# Side-chain chemistry at a nanobody interface with circovirus ORF1

The site on truncated circovirus ORF1 posed a problem of mixed chemistry. Nonpolar and polar side chains shared its strands, a helix presented an exposed tyrosine, and the surrounding loops carried both acids and bases. A binder had to cover this surface while accommodating charges of either sign. Every structure and every effect on binding described here was computed rather than measured.

The target sequence was: MPSKKSGRSGPQPHKRWVFTLNNPSEDERKKIRELPISLFDYFIVGEEGNEEGRTPHLQGFANFVKKQTFNKVKWYFGARCHIEKAKGTDQQNKEYCSKEGNLLIECGAPYYSFRV

The starting design, a 126-residue nanobody, was: QVQLQESGGGLVMTGGSLRLSCAVSGRTSRIALMAWFRQAPGKEREFVSGMHTYLDLTYSADSVKDRFTISRDKTKNTVYLQMNSLKPEDTAVYYCAAARSGFFSGISEEDEYDYWGQGTQVTVSS

This is the structural model for those sequences.
């Protein structure tokens, strides 16, 4: 059952996260692009919505090496981002984040799910 | 750049079944969410059933979850709503909707959807 509530992750850390960042500034884009790649087993961020009539945004997926709390993920990606614990496989999220063909960054390799 | 066209509505008896179709044209590879909404006379439009096309996840409103099933035929770019055990309270105009991005957690939120069809009338008689 889907839920739409900010902060729903609570204090429990989680390994895989998705995020969206609307109207990203150049500083916000730079912060994300410059994150240490050693943080991630897999990380991909697409740039979407740049045509007329849409809101520019980043669409991202992170499989962190170590589980991260909600607050730590917000610190990495920016206070303005909307984040959630990821659903779906790493490969499904890669396809989703790359669907418009413009990537800010991609590093590591997606995990194969046991249920792929 | 994405167009949606519903079909399959009509008059059906209580307990009957009906399958709605939503033909999707344009840049279909960029669609993340697909959903059906409905609006009965004098009521606000409400979510019925939806899917995330990349995560292969579906969700249906509690009032229909045991009776309605959303599905997709990727080769025909068509989304379906199979409606079984129909009741008079299912009478409504049914709308197909699509979004190019969005979290699965927001799948039931009307404002997540960018593209809408014109609607197809379903009337369930006793």
């Amino acid at each position: 059952m889907p839920s739409k509530k900010s902060g729903r992750s609570g204090p429990q850390p989680h390994k895989r996260w998705v995020f969206t960042l609307n109207n990203p500034s150049e500083d916000e884009r730079k912060k994300i692009r410059e994150l240490p790649i050693s943080l991630f087993d897999y990380f991909i961020v697409g740039e979407e919505g740049n045509e007329e009539g849409r809101t520019p945004h980043l669409q991202g997926f992170a499989n962190f090496v170590k589980k991260q709390t909600f607050n730590k993920v917000k610190w990495y990606f920016g206070a303005r981002c909307h984040i959630e614990k990821a659903k779906g496989t790493d490969q499904q999220n890669k396809e989703y984040c790359s669907k418009e063909g413009n990537l800010l960054i991609e590093c590591g390799a997606p995990y194969y799910s046991f249920r792929v | 750049q994405v167009q949606l066209q519903e079909s399959g509505g009509g008059l059906v008896m209580t307990g009957g079944s009906l399958r709605l179709s939503c033909a999707v044209s344009g840049r279909t590879s960029r669609i993340a969410l697909m959903a059906w909404f409905r609006q009965a006379p004098g009521k606000e439009r409400e979510f019925v059933s939806g899917m995330h096309t990349y995560l292969d996840l579906t969700y249906s409103a509690d009032s229909v979850k045991d009776r309605f099933t959303i599905s997709r035929d990727k080769t025909k770019n068509t989304v379906y709503l199979q409606m079984n055990s129909l009741k008079p309270e299912d009478t409504a105009v049914y709308y197909c909707a699509a979004a190019r991005s969005g979290f699965f957690s927001g799948i039931s939120e009307e404002d997540e959807y960018d593209y809408w069809g014109q609607g197809t009338q379903v009337t369930v008689s006793s």

Residues were numbered sequentially along each chain, not by an antibody scheme. Of the nanobody's three binding loops, CDR1 and CDR2 lay around target Tyr96, while CDR3 reached across the strands to the target's N-terminus. Each step made replacements in the reference, the best design up to that point, and was compared with it.

## CDR3 between the strands and the charged loops

The first step, Ser101Tyr, replaced a CDR3 serine that only grazed target Glu48, Arg54, His57, Gln59, Tyr96 and Lys99. Predicted affinity fell sharply, and the starting design remained the reference. The variant had no reliable pose, so the ring's contacts could not be read. In this sequence context, the loop may have been unable to seat the larger side chain.

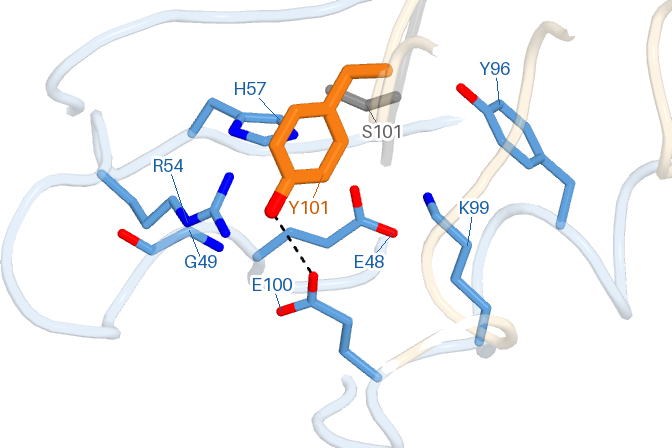
Ser101Tyr near target Glu48, Arg54, His57 and Tyr96, with the old side chain in gray, the new one in orange and target residues in blue. In every panel, a dashed line is a polar contact in that particular model; only those that persist from model to model count as bonds in the text.

Ser101Arg + Phe103Ser changed the same serine along with a phenylalanine that lay against target Val18, Phe19, Thr20, His82 and Glu84. The pair came out far behind in the prediction and was dropped. Again the complex could not be placed with confidence. Lost packing at 103 and a positive charge near target Arg54 were both plausible causes, which this step could not separate.

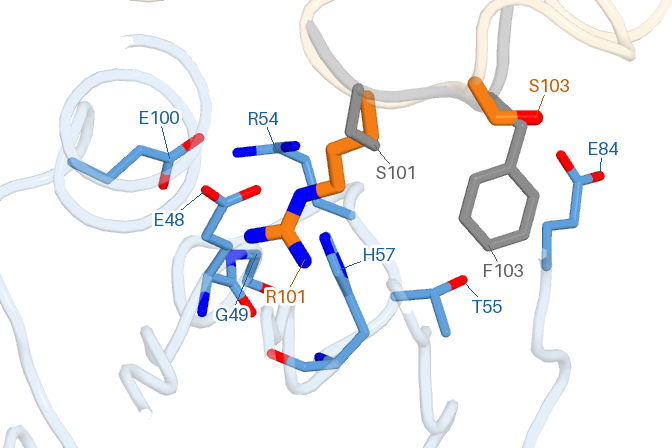
Ser101Arg + Phe103Ser, overlaid on the reference pose, with target Glu48, Arg54, His57 and Glu84.

Arg100Trp replaced a CDR3 arginine that formed salt bridges with target Glu51 and Glu100 but also pressed against the like-charged target Arg54. Predicted affinity rose, and the variant became the reference. Trp100 kept the packing on Arg54 and a backbone hydrogen bond to target Lys99. Binder Arg30 now bridged to target Glu100, though it also neared Arg54, and binder Ile107 lost contact with target Pro2. A neutral indole can lie favorably against a guanidinium group, which probably suited Arg54 better than a second positive charge.

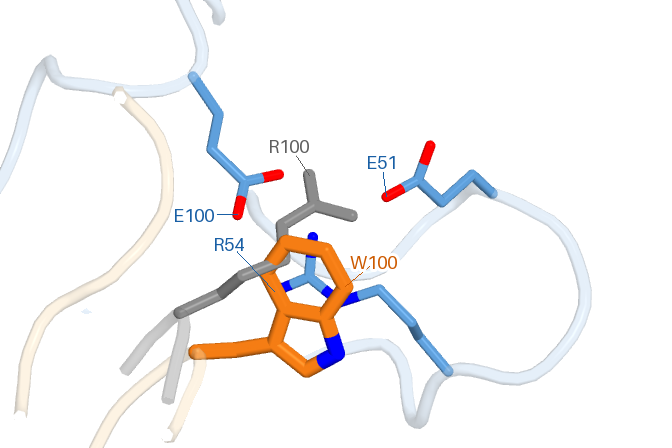
Arg100Trp with target Glu51, Arg54 and Glu100.

## The rim of the interface

In Tyr54Phe + Glu109Gln, the CDR2 tyrosine had rested on target Glu95, Tyr96 and Lys99, and the CDR3 glutamate on target Lys4. The predicted effect was neutral, so the reference stood. Phe54 met the same partners, Gln109 made no lasting contact, and binder Leu55 gained packing on target Lys87. The ring at 54 appeared to serve without its hydroxyl.

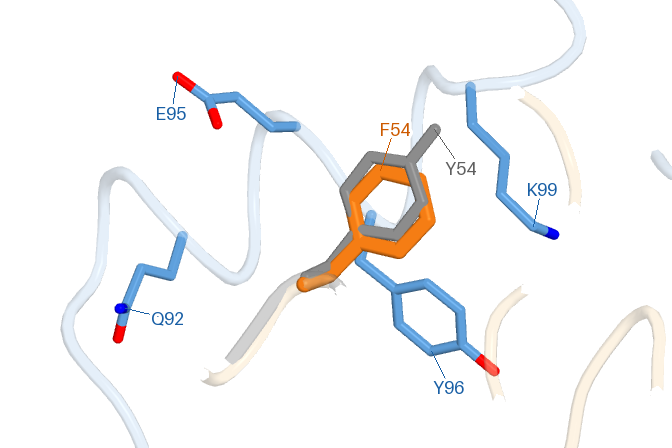
Tyr54Phe with target Gln92, Glu95, Tyr96 and Lys99.

The next step, Arg27Asn + Ser29Gly, altered CDR1, where the arginine was paired with target Glu51 and the serine brushed target Lys99. The variant scored level with the reference in the prediction and was not retained. Asn27 had no stable partner, Gly29 still brushed Lys99, and the salt bridge from binder Arg30 to target Glu100 disappeared. These ion pairs seemed to contribute little, as is common where water competes for exposed charges.

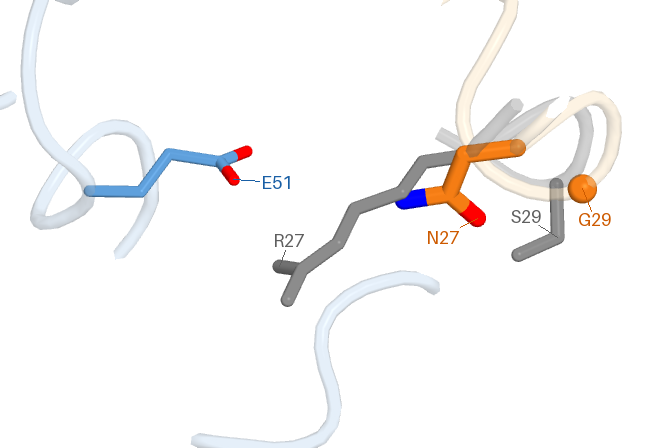
Arg27Asn + Ser29Gly with target Glu51.

Glu109Asp shortened the acidic side chain that touched target Lys4. Predicted affinity was essentially unchanged, and the reference was kept. Like glutamine before it, aspartate lost the contact, suggesting that this link to the target's N-terminus was dispensable.

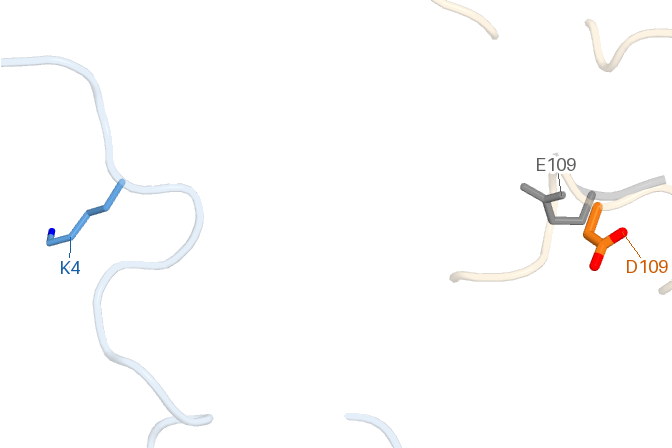
Glu109Asp with target Lys4.

## The middle of CDR3 and the strands around target Glu84

Phe103Asn put a small amide in place of the ring that spanned target Val18, Phe19, Thr20, His82, Ile83 and Glu84. The predicted effect was strongly negative, and phenylalanine stayed. Asn103 hydrogen-bonded to His82 and touched Glu84 but left the rest of the patch. A polar bond evidently could not repay the loss of broad nonpolar burial, which may also have contributed to the earlier result with serine here.

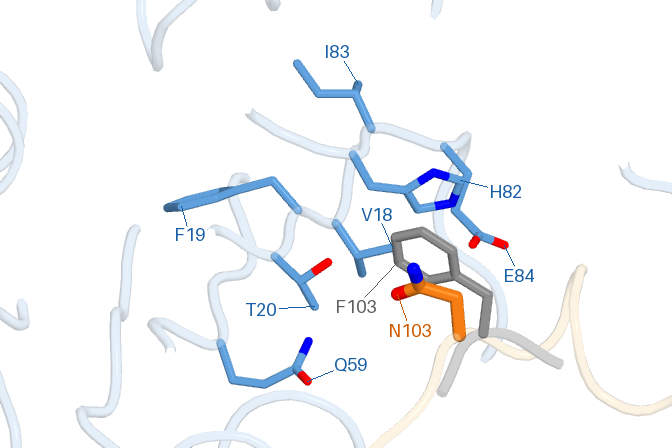
Phe103Asn with target Val18, Phe19, Thr20, His82, Ile83 and Glu84.

Binder Ser105 packed against target Pro2 and Ser3 and made hydrogen bonds to target Glu84 and the backbone of Ser3 and Lys4. With Ser105Asp, the design came out behind in the prediction and was set aside. The aspartate gained a salt bridge to target Lys87 and a backbone hydrogen bond with Glu84, but it lost the N-terminal contacts and brought its charge close to that of Glu84. Repulsion between the acids probably helped to outweigh the gains.

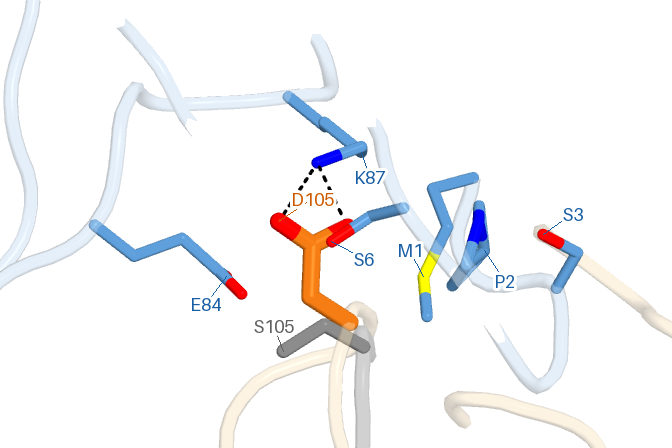
Ser105Asp with target Pro2, Ser3, Glu84 and Lys87.

Gly102Trp + Ser105Asn changed that serine together with a glycine in light contact with target Tyr96. Predicted affinity fell steeply, leaving the reference in place. No dependable pose emerged. A tryptophan could well have crowded Tyr96 or disturbed a turn that needed glycine, but its effect was not isolated from that of the asparagine.

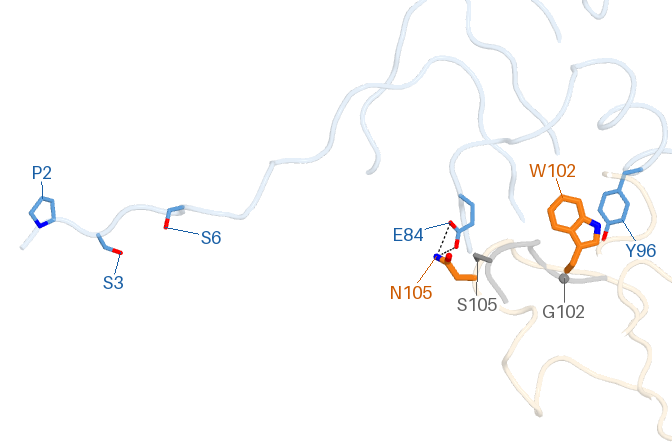
Gly102Trp + Ser105Asn with target Pro2, Ser3, Glu84 and Tyr96.

## Along the CDR3 loop

Ser101Tyr + Glu112Lys replaced the serine that skimmed target Glu48, His57, Gln59 and Tyr96, and a glutamate that by then had no steady partner. This variant came out ahead in the prediction, and both replacements entered the reference. Tyr101 packed on target Thr20 and His57 and hydrogen-bonded to target Asn22, while binder Arg30 gained a backbone hydrogen bond to target Lys99. Lys112 made no lasting contact.

The new contacts pointed to the tyrosine, although the same replacement had fared badly in the first step. Trp100 or Lys112, both absent then, may have allowed the ring to settle, and the gain could not be assigned to Tyr101 alone.

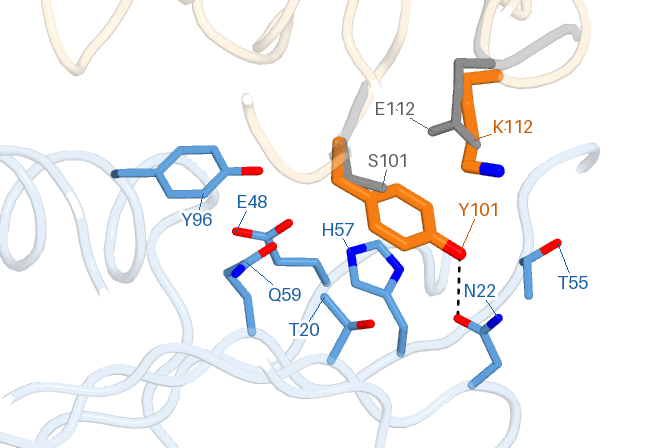
Ser101Tyr + Glu112Lys with target Thr20, Asn22, His57 and Tyr96.

Gly106Gln added a side chain at a CDR3 position with no persistent target contact. The predicted effect was positive, and the glutamine was carried forward. It made no stable contact either, so the interface did not explain the gain. Replacing a flexible glycine might have steadied the loop.

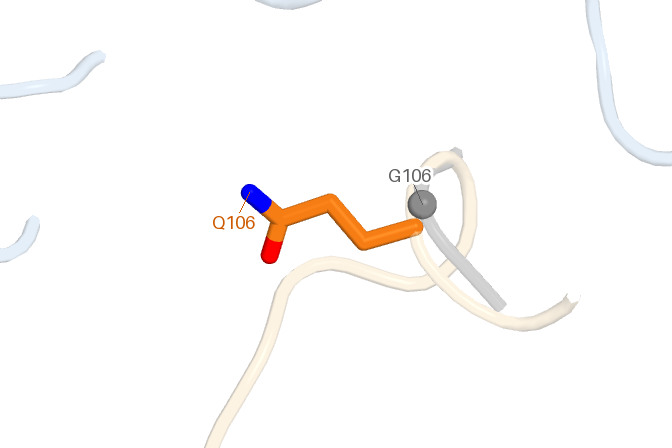
Gly106Gln, with no target residue close enough to be drawn.

Ser105Glu returned to the serine that hydrogen-bonded to target Glu84. The variant scored far below the reference in the prediction and was discarded. As aspartate had done, glutamate bridged to target Lys87 while lying against Glu84. Both acids thus suggested that a nearby lysine could not compensate for exchanging a hydroxyl partner of Glu84 for a like charge.

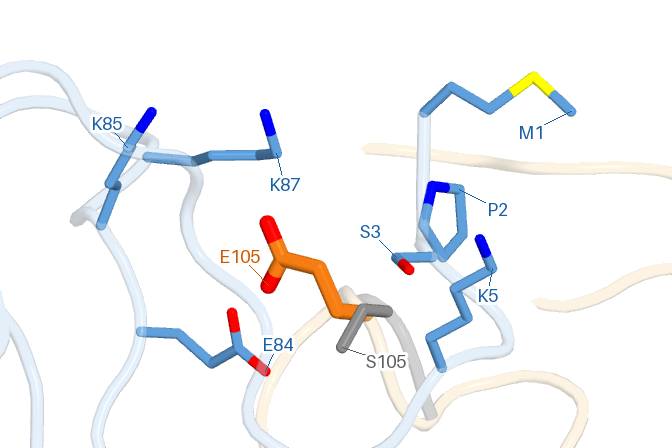
Ser105Glu with target Pro2, Ser3, Glu84 and Lys87.

Trp100Arg restored the original residue in place of the indole that lay on target Arg54. Predicted affinity fell by a large margin, so tryptophan was retained. Arg100 kept the backbone bond to target Lys99 and again sat against Arg54, now without its former salt bridges. Binder Arg30 also lost its bond to Lys99. The exchange had favored tryptophan in both directions, consistent with a preference for an aromatic face over a cation beside Arg54.

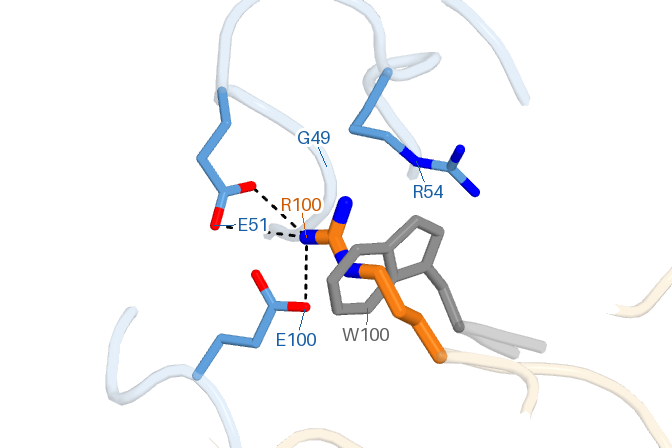
Trp100Arg with target Glu51, Arg54 and Glu100.

## The surface around target His57

Tyr101Thr shortened the side chain that packed on target Thr20 and His57 and bonded to target Asn22. The variant came out far behind in the prediction and was not kept. Thr101 still touched His57 and found a hydrogen bond to target Gln59, but it reached neither Thr20 nor Asn22. In this background, a hydroxyl close to the backbone apparently could not substitute for one carried on a ring.

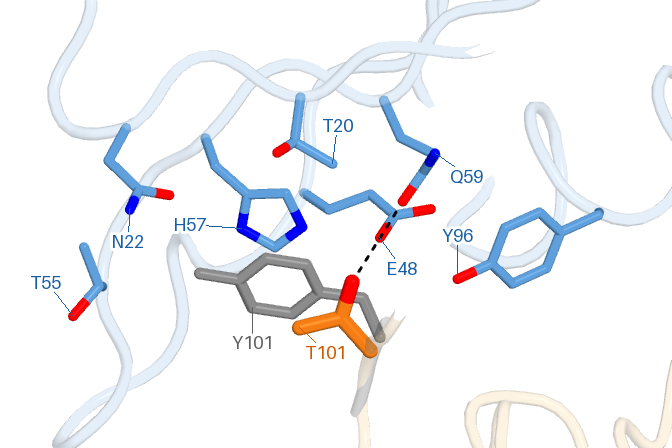
Tyr101Thr with target Thr20, Asn22, His57 and Gln59.

Ala32Met + Tyr101Phe enlarged a CDR1 alanine that rested on target Tyr96 and removed the hydroxyl that bonded to target Asn22. The predicted effect was heavily negative, and the reference did not change. The pose was too uncertain to give contacts. Methionine may have lacked room against Tyr96, but this step alone could not apportion the loss.

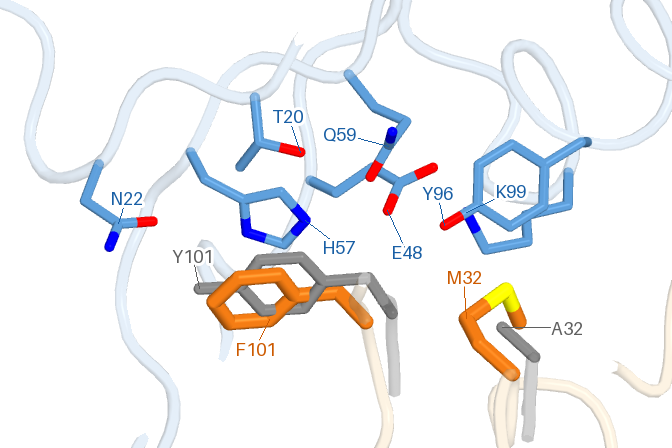
Ala32Met + Tyr101Phe with target Thr20, Asn22, His57 and Tyr96.

Tyr101Phe + Ile107Met removed the same hydroxyl while replacing a CDR3 isoleucine that touched target Pro2. Predicted affinity fell, and neither replacement was adopted. Phe101 still packed on target Thr20 and His57, and Met107 on Pro2, but the bond to target Asn22 was gone. Binder Leu55 shifted from target Lys87 to Asn93, and binder Ser105 gained a backbone bond with target Glu84. The missing hydroxyl was the likeliest cause, though it was not isolated. This milder loss also implicated Met32 in the preceding result.

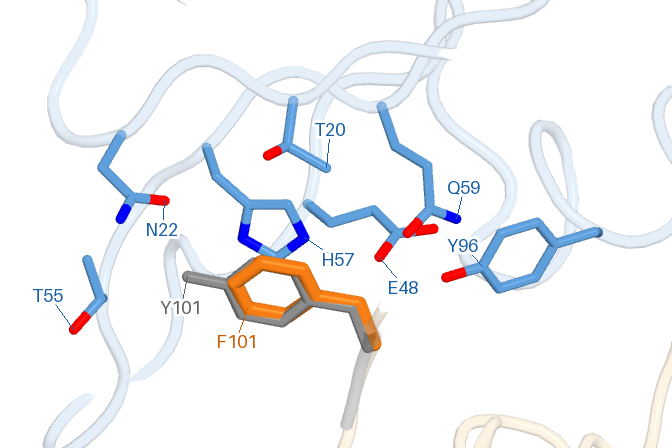
Tyr101Phe with target Thr20, Asn22 and His57.

Tyr101Glu introduced an acid where the tyrosine had engaged target Thr20, Asn22 and His57. It scored far below the reference in the prediction and was dropped. Glu101 formed a salt bridge with target Arg54 and a hydrogen bond to His57, but it approached the like-charged target Glu48. Binder Arg30 and Trp100 both lost their backbone bonds to target Lys99. Repulsion and the missing ring probably cost more than the ion pair returned.

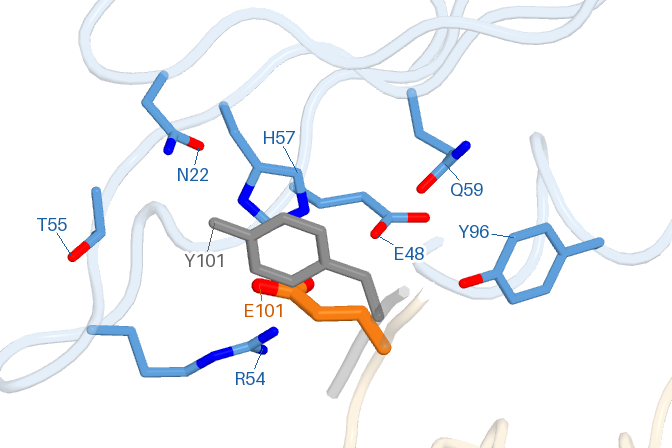
Tyr101Glu with target Asn22, Glu48, Arg54 and His57.

His52Asn + Tyr101Val replaced a CDR2 histidine that packed on target Tyr96, together with the tyrosine lying on target Thr20 and His57. Predicted affinity fell sharply, and the reference stood. No trustworthy pose was obtained. Valine lacked the tyrosine's reach, much as threonine had, so the result did not establish whether His52 mattered.

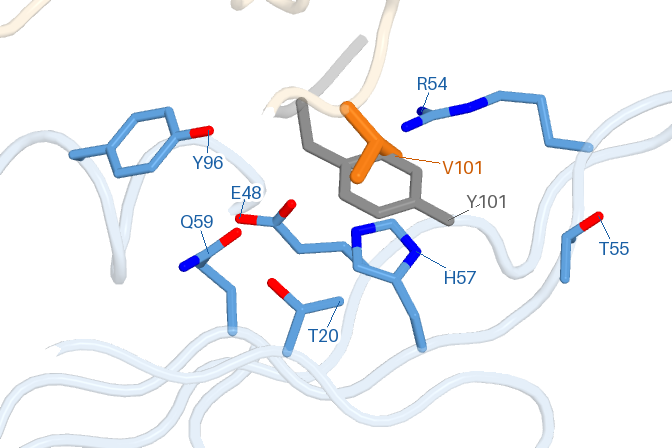
His52Asn + Tyr101Val with target Thr20, His57, Gln59 and Tyr96.

## The interface as a whole

The best design carried Arg100Trp + Ser101Tyr + Gly106Gln + Glu112Lys, all in CDR3. It came out far ahead of the starting design in the prediction, with a confidently modelled interface.

Its sequence was: QVQLQESGGGLVMTGGSLRLSCAVSGRTSRIALMAWFRQAPGKEREFVSGMHTYLDLTYSADSVKDRFTISRDKTKNTVYLQMNSLKPEDTAVYYCAAAWYGFFSQISEEDKYDYWGQGTQVTVSS

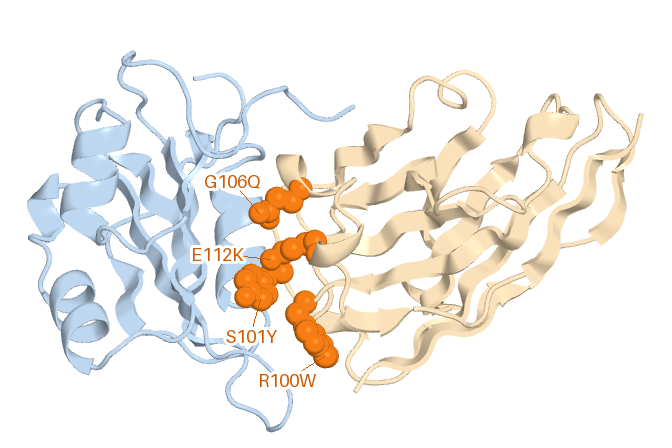
The whole final complex, with the target in pale blue, the binder in pale orange and the side chains that differ from the start as orange spheres.

The predictions favored an interface carried by aromatic side chains in CDR3: tryptophan at 100 against target Arg54, and phenylalanine at 103 across the strands from target Val18 to Glu84. With Trp100 and Lys112 present, they favored tyrosine at 101, its ring on target Thr20 and His57 and its hydroxyl reaching Asn22. Position 105 was best served by a neutral serine bonded to target Glu84. Glutamine at 106 helped without a steady contact, whereas the outlying contacts of binder residues 27 and 109 and the hydroxyl of binder Tyr54 appeared dispensable.

The predictions argued against arginine at 100, acids at 101 or 105, and smaller side chains in place of Tyr101 or Phe103. Less certainly, since the evidence came from paired replacements, they discouraged bulk at 32 and 102 beside target Tyr96. Throughout, they favored well-fitted rings and neutral hydrogen bonds over salt bridges that placed a charge next to another of the same sign.